# Antibody edits against a ChsH2 zinc ribbon domain

The target, a ChsH2 rubredoxin-like zinc ribbon domain-containing protein from an Actinomycetes bacterium, poses a mixed chemical problem. Its site combines strands bearing aliphatic and polar side chains with loops rich in cysteine, proline and arginine, so a binder must cover nonpolar surface while accommodating charges and backbone groups. All structures and outcomes here come from a structure prediction model, and real binding may differ.

Target sequence: MSGLSVWRCESCGRRIFPRRELCPYCGGRTFAAERADRGIATQVTSHRGVGLACVRVGDDVTLLTRADPAVAMGSEVTLRVDGGAPVAEIP

Starting antibody Fv: VH: QVQLQQPGAEVVKPGASVRLSCKASGYTFTKHAMNWVKQRPGQGLEWIGNIFPKDGITNHNEKFKSKATLTADTSSSTAYMQLSSLTSDDSAVYYCARLVFIEPDGNYWGQGTTLTVSS VL: DVQMTQSPASLSVSVGETVTITCRASENIYYDLAWYQQKQGKSPQLLVYAAAFLGAGVPSRFSGSGSGTQYSLKINSLQSEDFGSYYCQHLYSLPLTFGSGTKLEIK

The prefixes H: and L: mark the antibody's heavy and light chains, each numbered sequentially; residues without a prefix belong to the target. Each candidate is built from, and compared with, the running best, initially the starting Fv.

## 1. L:Ala50Tyr

This CDR-L2 edit is predicted to be damaging. The original alanine rests against Leu64, whereas the tyrosine variant has no reliable placement on the target. A phenol ring may be too bulky for a space that suits a methyl group.

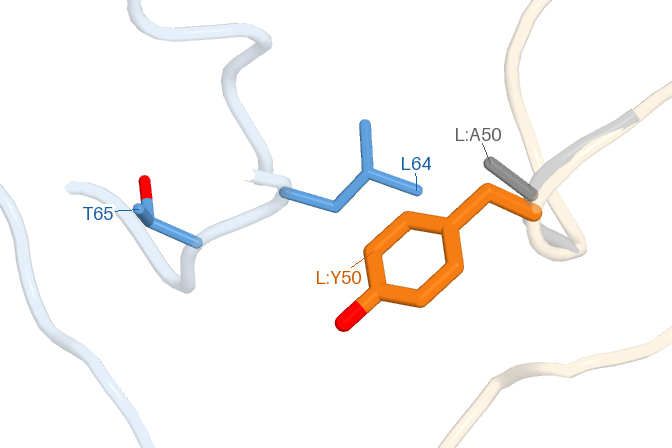
L:Ala50Tyr near Leu64 and Thr65, with the old side chain gray, the new one orange and target residues blue. Dashes in these pictures mark polar contacts in a single prediction; only those that persist from model to model count as bonds in the text.

## 2. L:Phe53Ser

Serine at this CDR-L2 position is expected to hurt. The phenylalanine lies across a strand patch formed by Gln43, Val44, Thr45, Leu52, Ala53, Cys54 and Leu64. Without it the model cannot settle on a complex, probably because a small polar side chain leaves that surface uncovered.

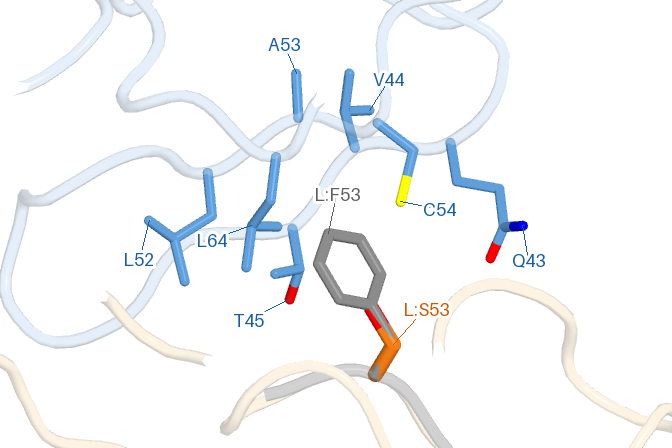
L:Phe53Ser laid onto the earlier design's pose, beside the Gln43–Thr45 and Leu52–Cys54 segments and Leu64.

## 3. H:Ala33Tyr

Enlarging this CDR-H1 residue is predicted to be damaging. The alanine only grazes Tyr25, Cys26 and Gly27, and the variant's binding geometry is uncertain. The gap beside this loop may be too shallow for a ring.

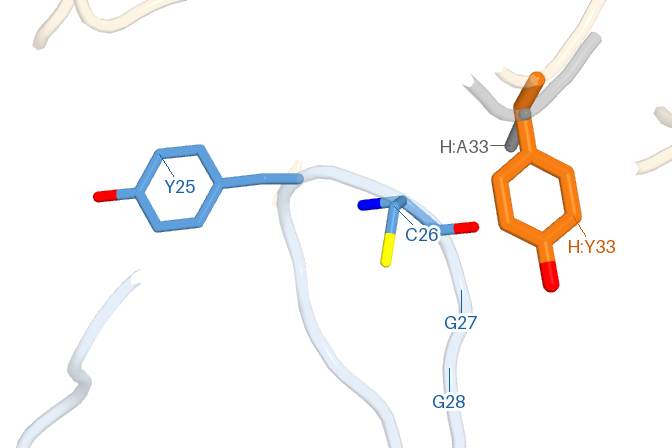
H:Ala33Tyr beside Tyr25, Cys26, Gly27 and Gly28.

## 4. H:Asn59Tyr + L:Phe53Tyr + L:Leu94Arg

Together, these edits are expected to hurt. They replace a CDR-H2 asparagine hydrogen-bonded to Arg29, add a hydroxyl to the ring covering the strand patch, and put a charge where a CDR-L3 leucine meets Leu22. No dependable complex emerges, and the harm cannot be assigned to one edit.

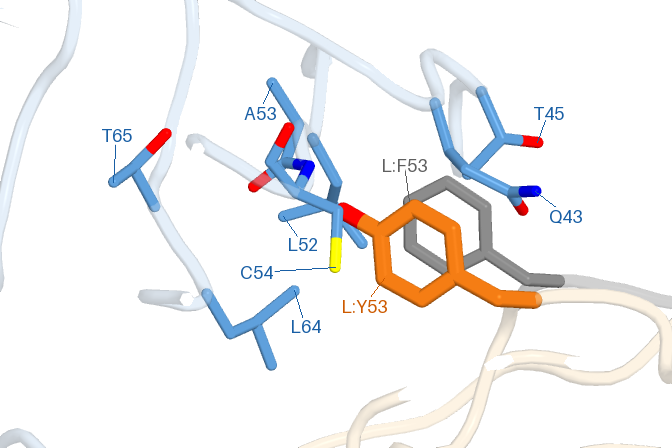
L:Phe53Tyr among target residues including Gln43, Thr45, Leu52, Cys54 and Leu64.

## 5. H:Glu103Asp + L:Asp32Phe + L:Phe53Ile

The prediction for this combination is damaging. It shortens a CDR-H3 glutamate that skims Tyr25, removes the CDR-L1 salt bridge to Arg20, and exchanges the flat ring on the strand patch for a branched chain. The resulting arrangement is unresolved. Losing either the charge pair or the ring could be responsible.

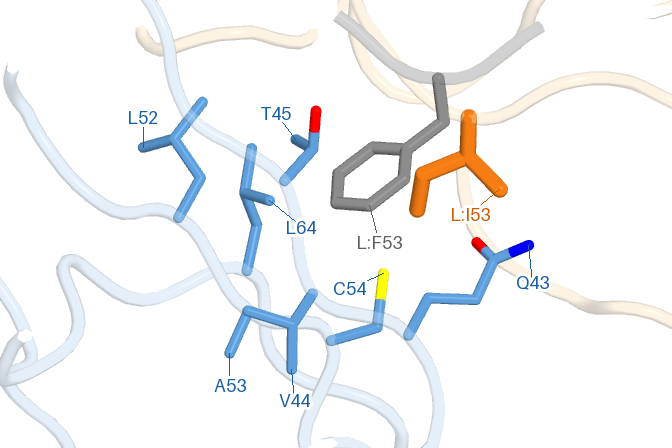
L:Phe53Ile against Gln43–Thr45, Leu52–Cys54 and Leu64.

## 6. L:Leu91Arg

This CDR-L3 edit is predicted to be tolerated, with no clear gain. Leucine makes only marginal contact with Arg20, while arginine reaches Pro24, packing against it and hydrogen-bonding to its backbone.

Elsewhere, L:Ser93 gains contact with Glu21, and the hydrogen bond to His47 passes from L:Ser65 to the L:Gly66 backbone. However, L:Tyr30 loses Pro18 and L:Tyr31 loses Leu52. Gains and losses appear to cancel, and the starting Fv remains the running best.

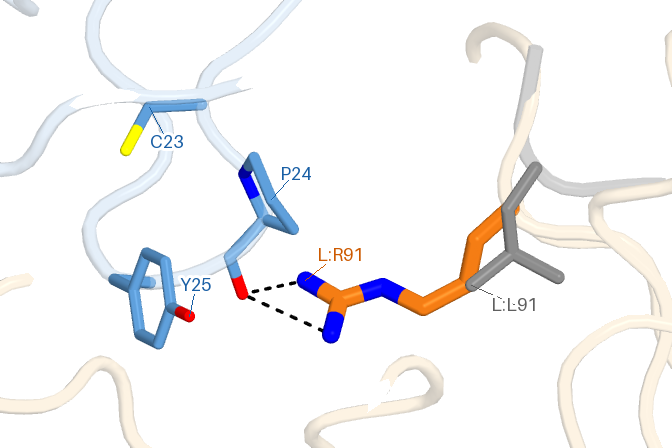
L:Leu91Arg next to Cys23, Pro24 and Tyr25.

## 7. L:Tyr92Asp

Aspartate at this CDR-L3 position is expected to hurt. The tyrosine packs against Arg20, and the variant cannot be positioned with confidence. Although an acid might seem a natural partner for arginine, L:Asp32 already supplies one, and the ring's broad surface probably serves better here.

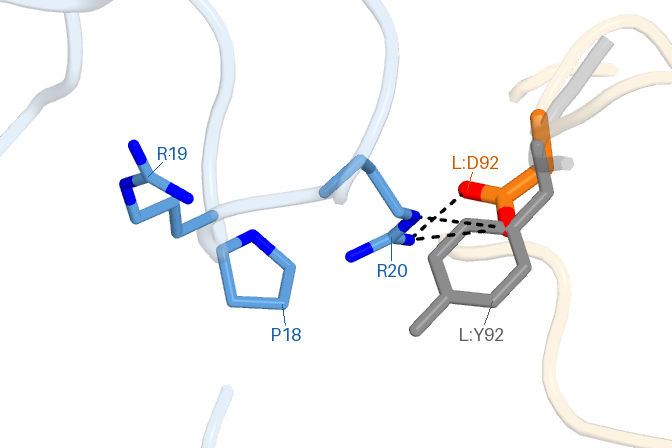
L:Tyr92Asp beside Pro18, Arg19 and Arg20.

## 8. L:Tyr31Glu

This CDR-L1 substitution is predicted to be damaging. The tyrosine covers Leu52 and Leu64; with glutamate, the model finds no convincing fit. A carboxylate against leucines would give up water without gaining a polar partner, a likely source of the penalty.

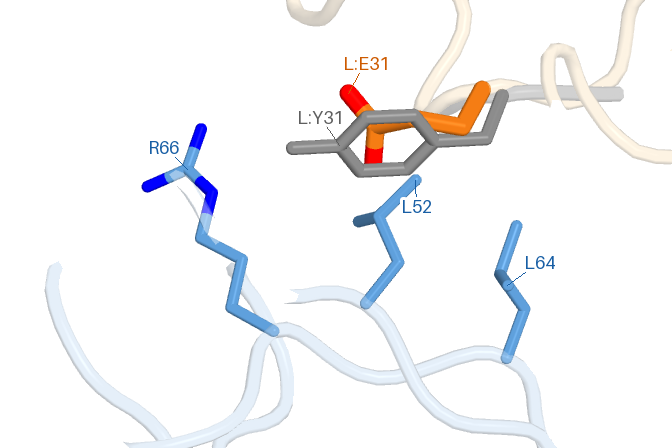
L:Tyr31Glu near Leu52, Leu64 and Arg66.

## 9. H:Asn59Glu

The model expects this CDR-H2 edit to hurt. Asparagine hydrogen-bonds to Arg29, and glutamate could in principle form a salt bridge instead, yet the variant has no well-defined pose. The contacts do not explain why.

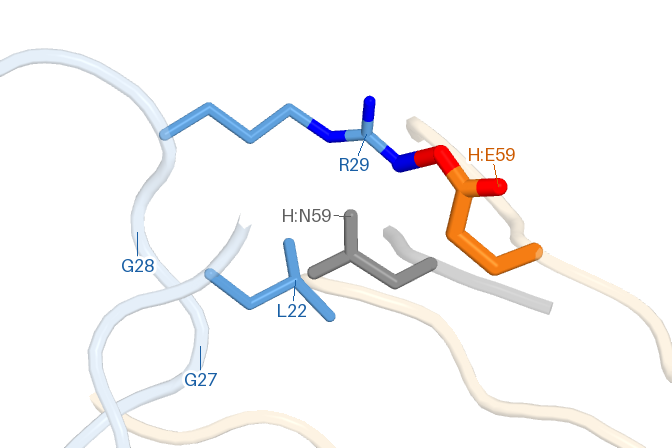
H:Asn59Glu near Leu22, Gly27, Gly28 and Arg29.

## 10. L:Tyr49Trp

This framework edit, just before CDR-L2, is predicted to be advantageous. Tyrosine hydrogen-bonds to Gln43, whereas tryptophan packs against both Gln43 and Cys54. Wider coverage of the strand patch seems to outweigh the lost hydrogen bond. The candidate becomes the running best.

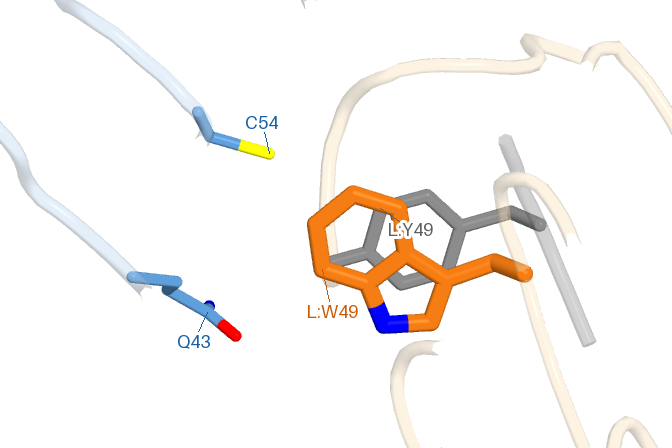
L:Tyr49Trp against Gln43 and Cys54.

## 11. H:Ile102Met + L:Phe53Tyr + L:Leu94Met

This set is expected to hurt. Flexible methionines replace the CDR-H3 isoleucine resting on Thr62 and the CDR-L3 leucine that now only brushes Leu22, while the ring on the strand patch gains a hydroxyl. The complex becomes uncertain. L:Phe53Tyr also appears in candidate 4, which makes it suspect, but neither candidate isolates it.

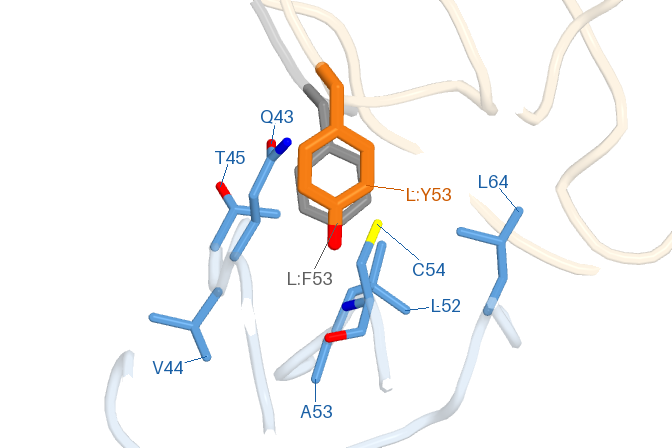
L:Phe53Tyr over Gln43–Thr45, Leu52–Cys54 and Leu64.

## 12. H:Phe52Leu

Leucine at this CDR-H2 position is expected to help. In the running best, phenylalanine packs only against Cys26; leucine also reaches Ser11 and Cys12, restoring contacts seen in the starting Fv. H:Asn50 gains a hydrogen bond to the Tyr25 backbone, suggesting that the smaller side chain lets the loops sit closer. The edit is carried forward.

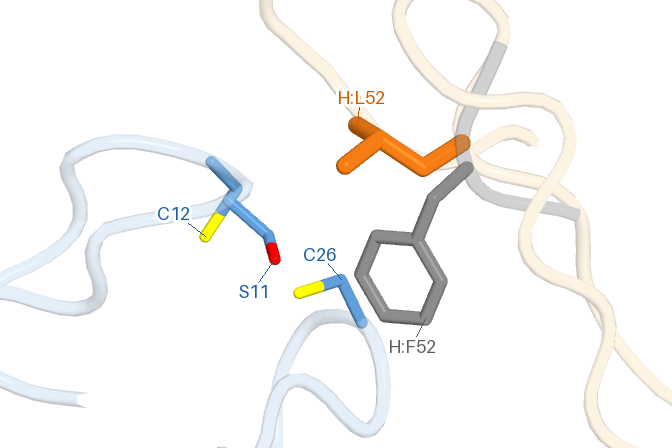
H:Phe52Leu beside Ser11, Cys12 and Cys26, with the old binder laid onto the new pose.

## 13. L:Tyr30Leu

This CDR-L1 edit is predicted to be severely damaging. The tyrosine, which packs against Pro18 in the starting Fv, has only a glancing contact with Leu64 in the running best, yet the leucine variant yields no trustworthy complex. That contact does not account for so large a loss; the ring may help shape its own loop.

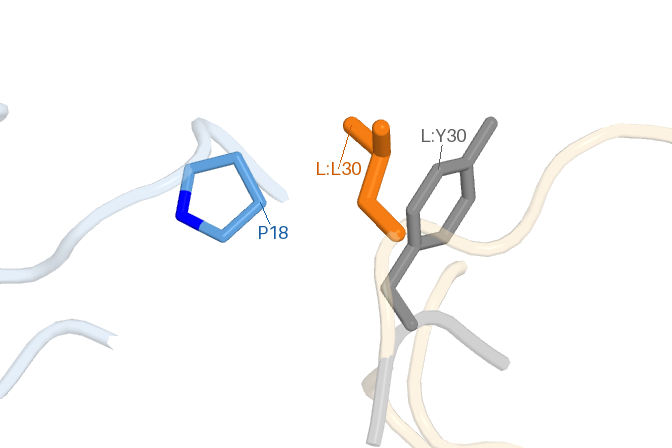
L:Tyr30Leu near Pro18.

## 14. H:Phe101Met + L:Tyr31Trp + L:Tyr92Phe

These edits are predicted to be strongly advantageous. In CDR-L1, tryptophan keeps the tyrosine's contacts with Leu52 and Leu64 and extends to Thr65 and Arg66. In CDR-L3, phenylalanine retains both the packing and the backbone hydrogen bond with Arg20, and adds Pro18.

In CDR-H3, by contrast, position 101 gives up packing on Pro24 and Tyr25 and its backbone hydrogen bond to Tyr25, leaving methionine in faint contact with that tyrosine. Broader light-chain packing plausibly drives the gain, but no edit is tested alone. All three enter the running best.

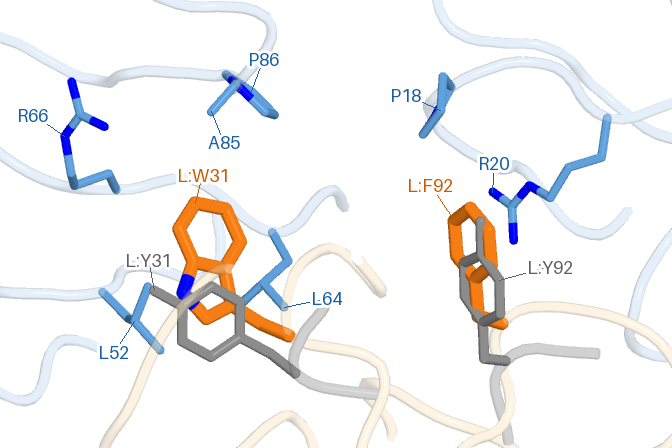
L:Tyr31Trp and L:Tyr92Phe with target residues including Pro18, Arg20, Leu52, Leu64 and Arg66.

## 15. H:Asn50Trp

Tryptophan at this CDR-H2 position is expected to hurt. It packs against Pro24, Tyr25 and Cys26, but replaces the asparagine's hydrogen bond to the Tyr25 backbone. H:His32 also loses its hydrogen bond to Arg14, and H:Leu52 loses Ser11 and Cys12. The indole probably wedges the neighboring surfaces apart, and the edit is not kept.

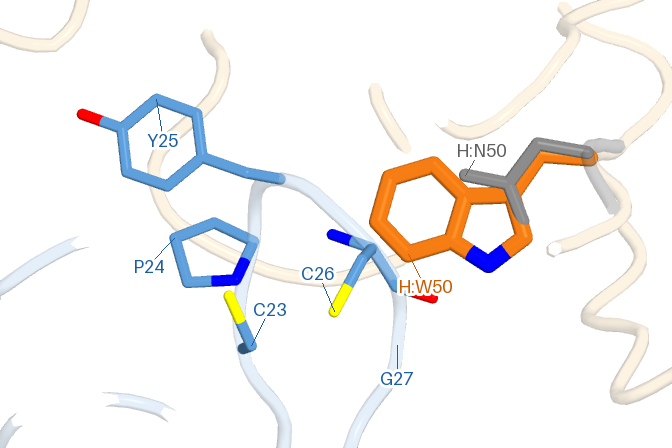
H:Asn50Trp against the target loop from Cys23 to Gly27.

## The best design and the target's preferences

Candidate 14 is the best overall, carrying H:Phe52Leu + H:Phe101Met + L:Tyr31Trp + L:Tyr49Trp + L:Tyr92Phe. It is predicted to be far better than the starting Fv, and its interface is modelled with confidence.

Final sequence: VH: QVQLQQPGAEVVKPGASVRLSCKASGYTFTKHAMNWVKQRPGQGLEWIGNILPKDGITNHNEKFKSKATLTADTSSSTAYMQLSSLTSDDSAVYYCARLVMIEPDGNYWGQGTTLTVSS VL: DVQMTQSPASLSVSVGETVTITCRASENIYWDLAWYQQKQGKSPQLLVWAAAFLGAGVPSRFSGSGSGTQYSLKINSLQSEDFGSYYCQHLFSLPLTFGSGTKLEIK

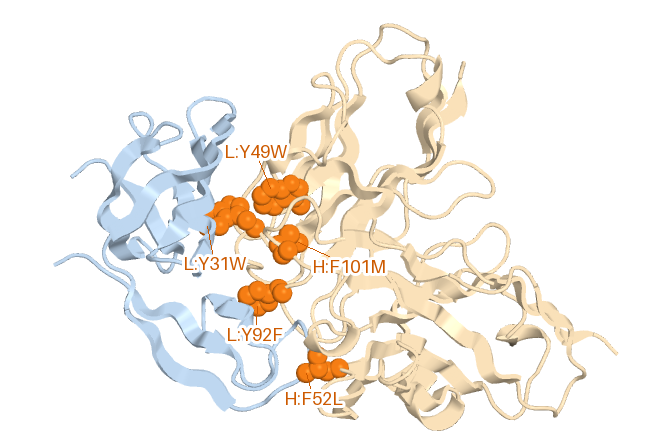
The final complex, with the target pale blue, the binder pale orange and side chains that differ from the start as orange spheres.

On the strand patch around Gln43, Leu52, Cys54 and Leu64, the predictions favor broad aromatic cover from L:Trp31, L:Trp49 and L:Phe53, with a small residue at L:50. Around Pro18 and Arg20, they favor rings at L:30 and L:92, alongside the L:Asp32 salt bridge.

Against the cysteine loops, they favor modest side chains: H:Ala33, H:Leu52, and asparagines at H:50 and H:59, which in the final model hydrogen-bond to the backbones of Tyr25 and Cys26. H:His32 and H:Glu103 provide polar partners for Arg14, while H:Val100 and H:Ile102 add aliphatic packing, although none of these is tested alone. L:Lys74 lies near Arg48, a possible repulsion that remains unexplored.

The predictions argue against large rings at H:33, H:50 and L:50, against replacing the aromatics at L:31, L:53 and L:92 with acidic or small polar residues, and against adding an acid merely because a target arginine is nearby.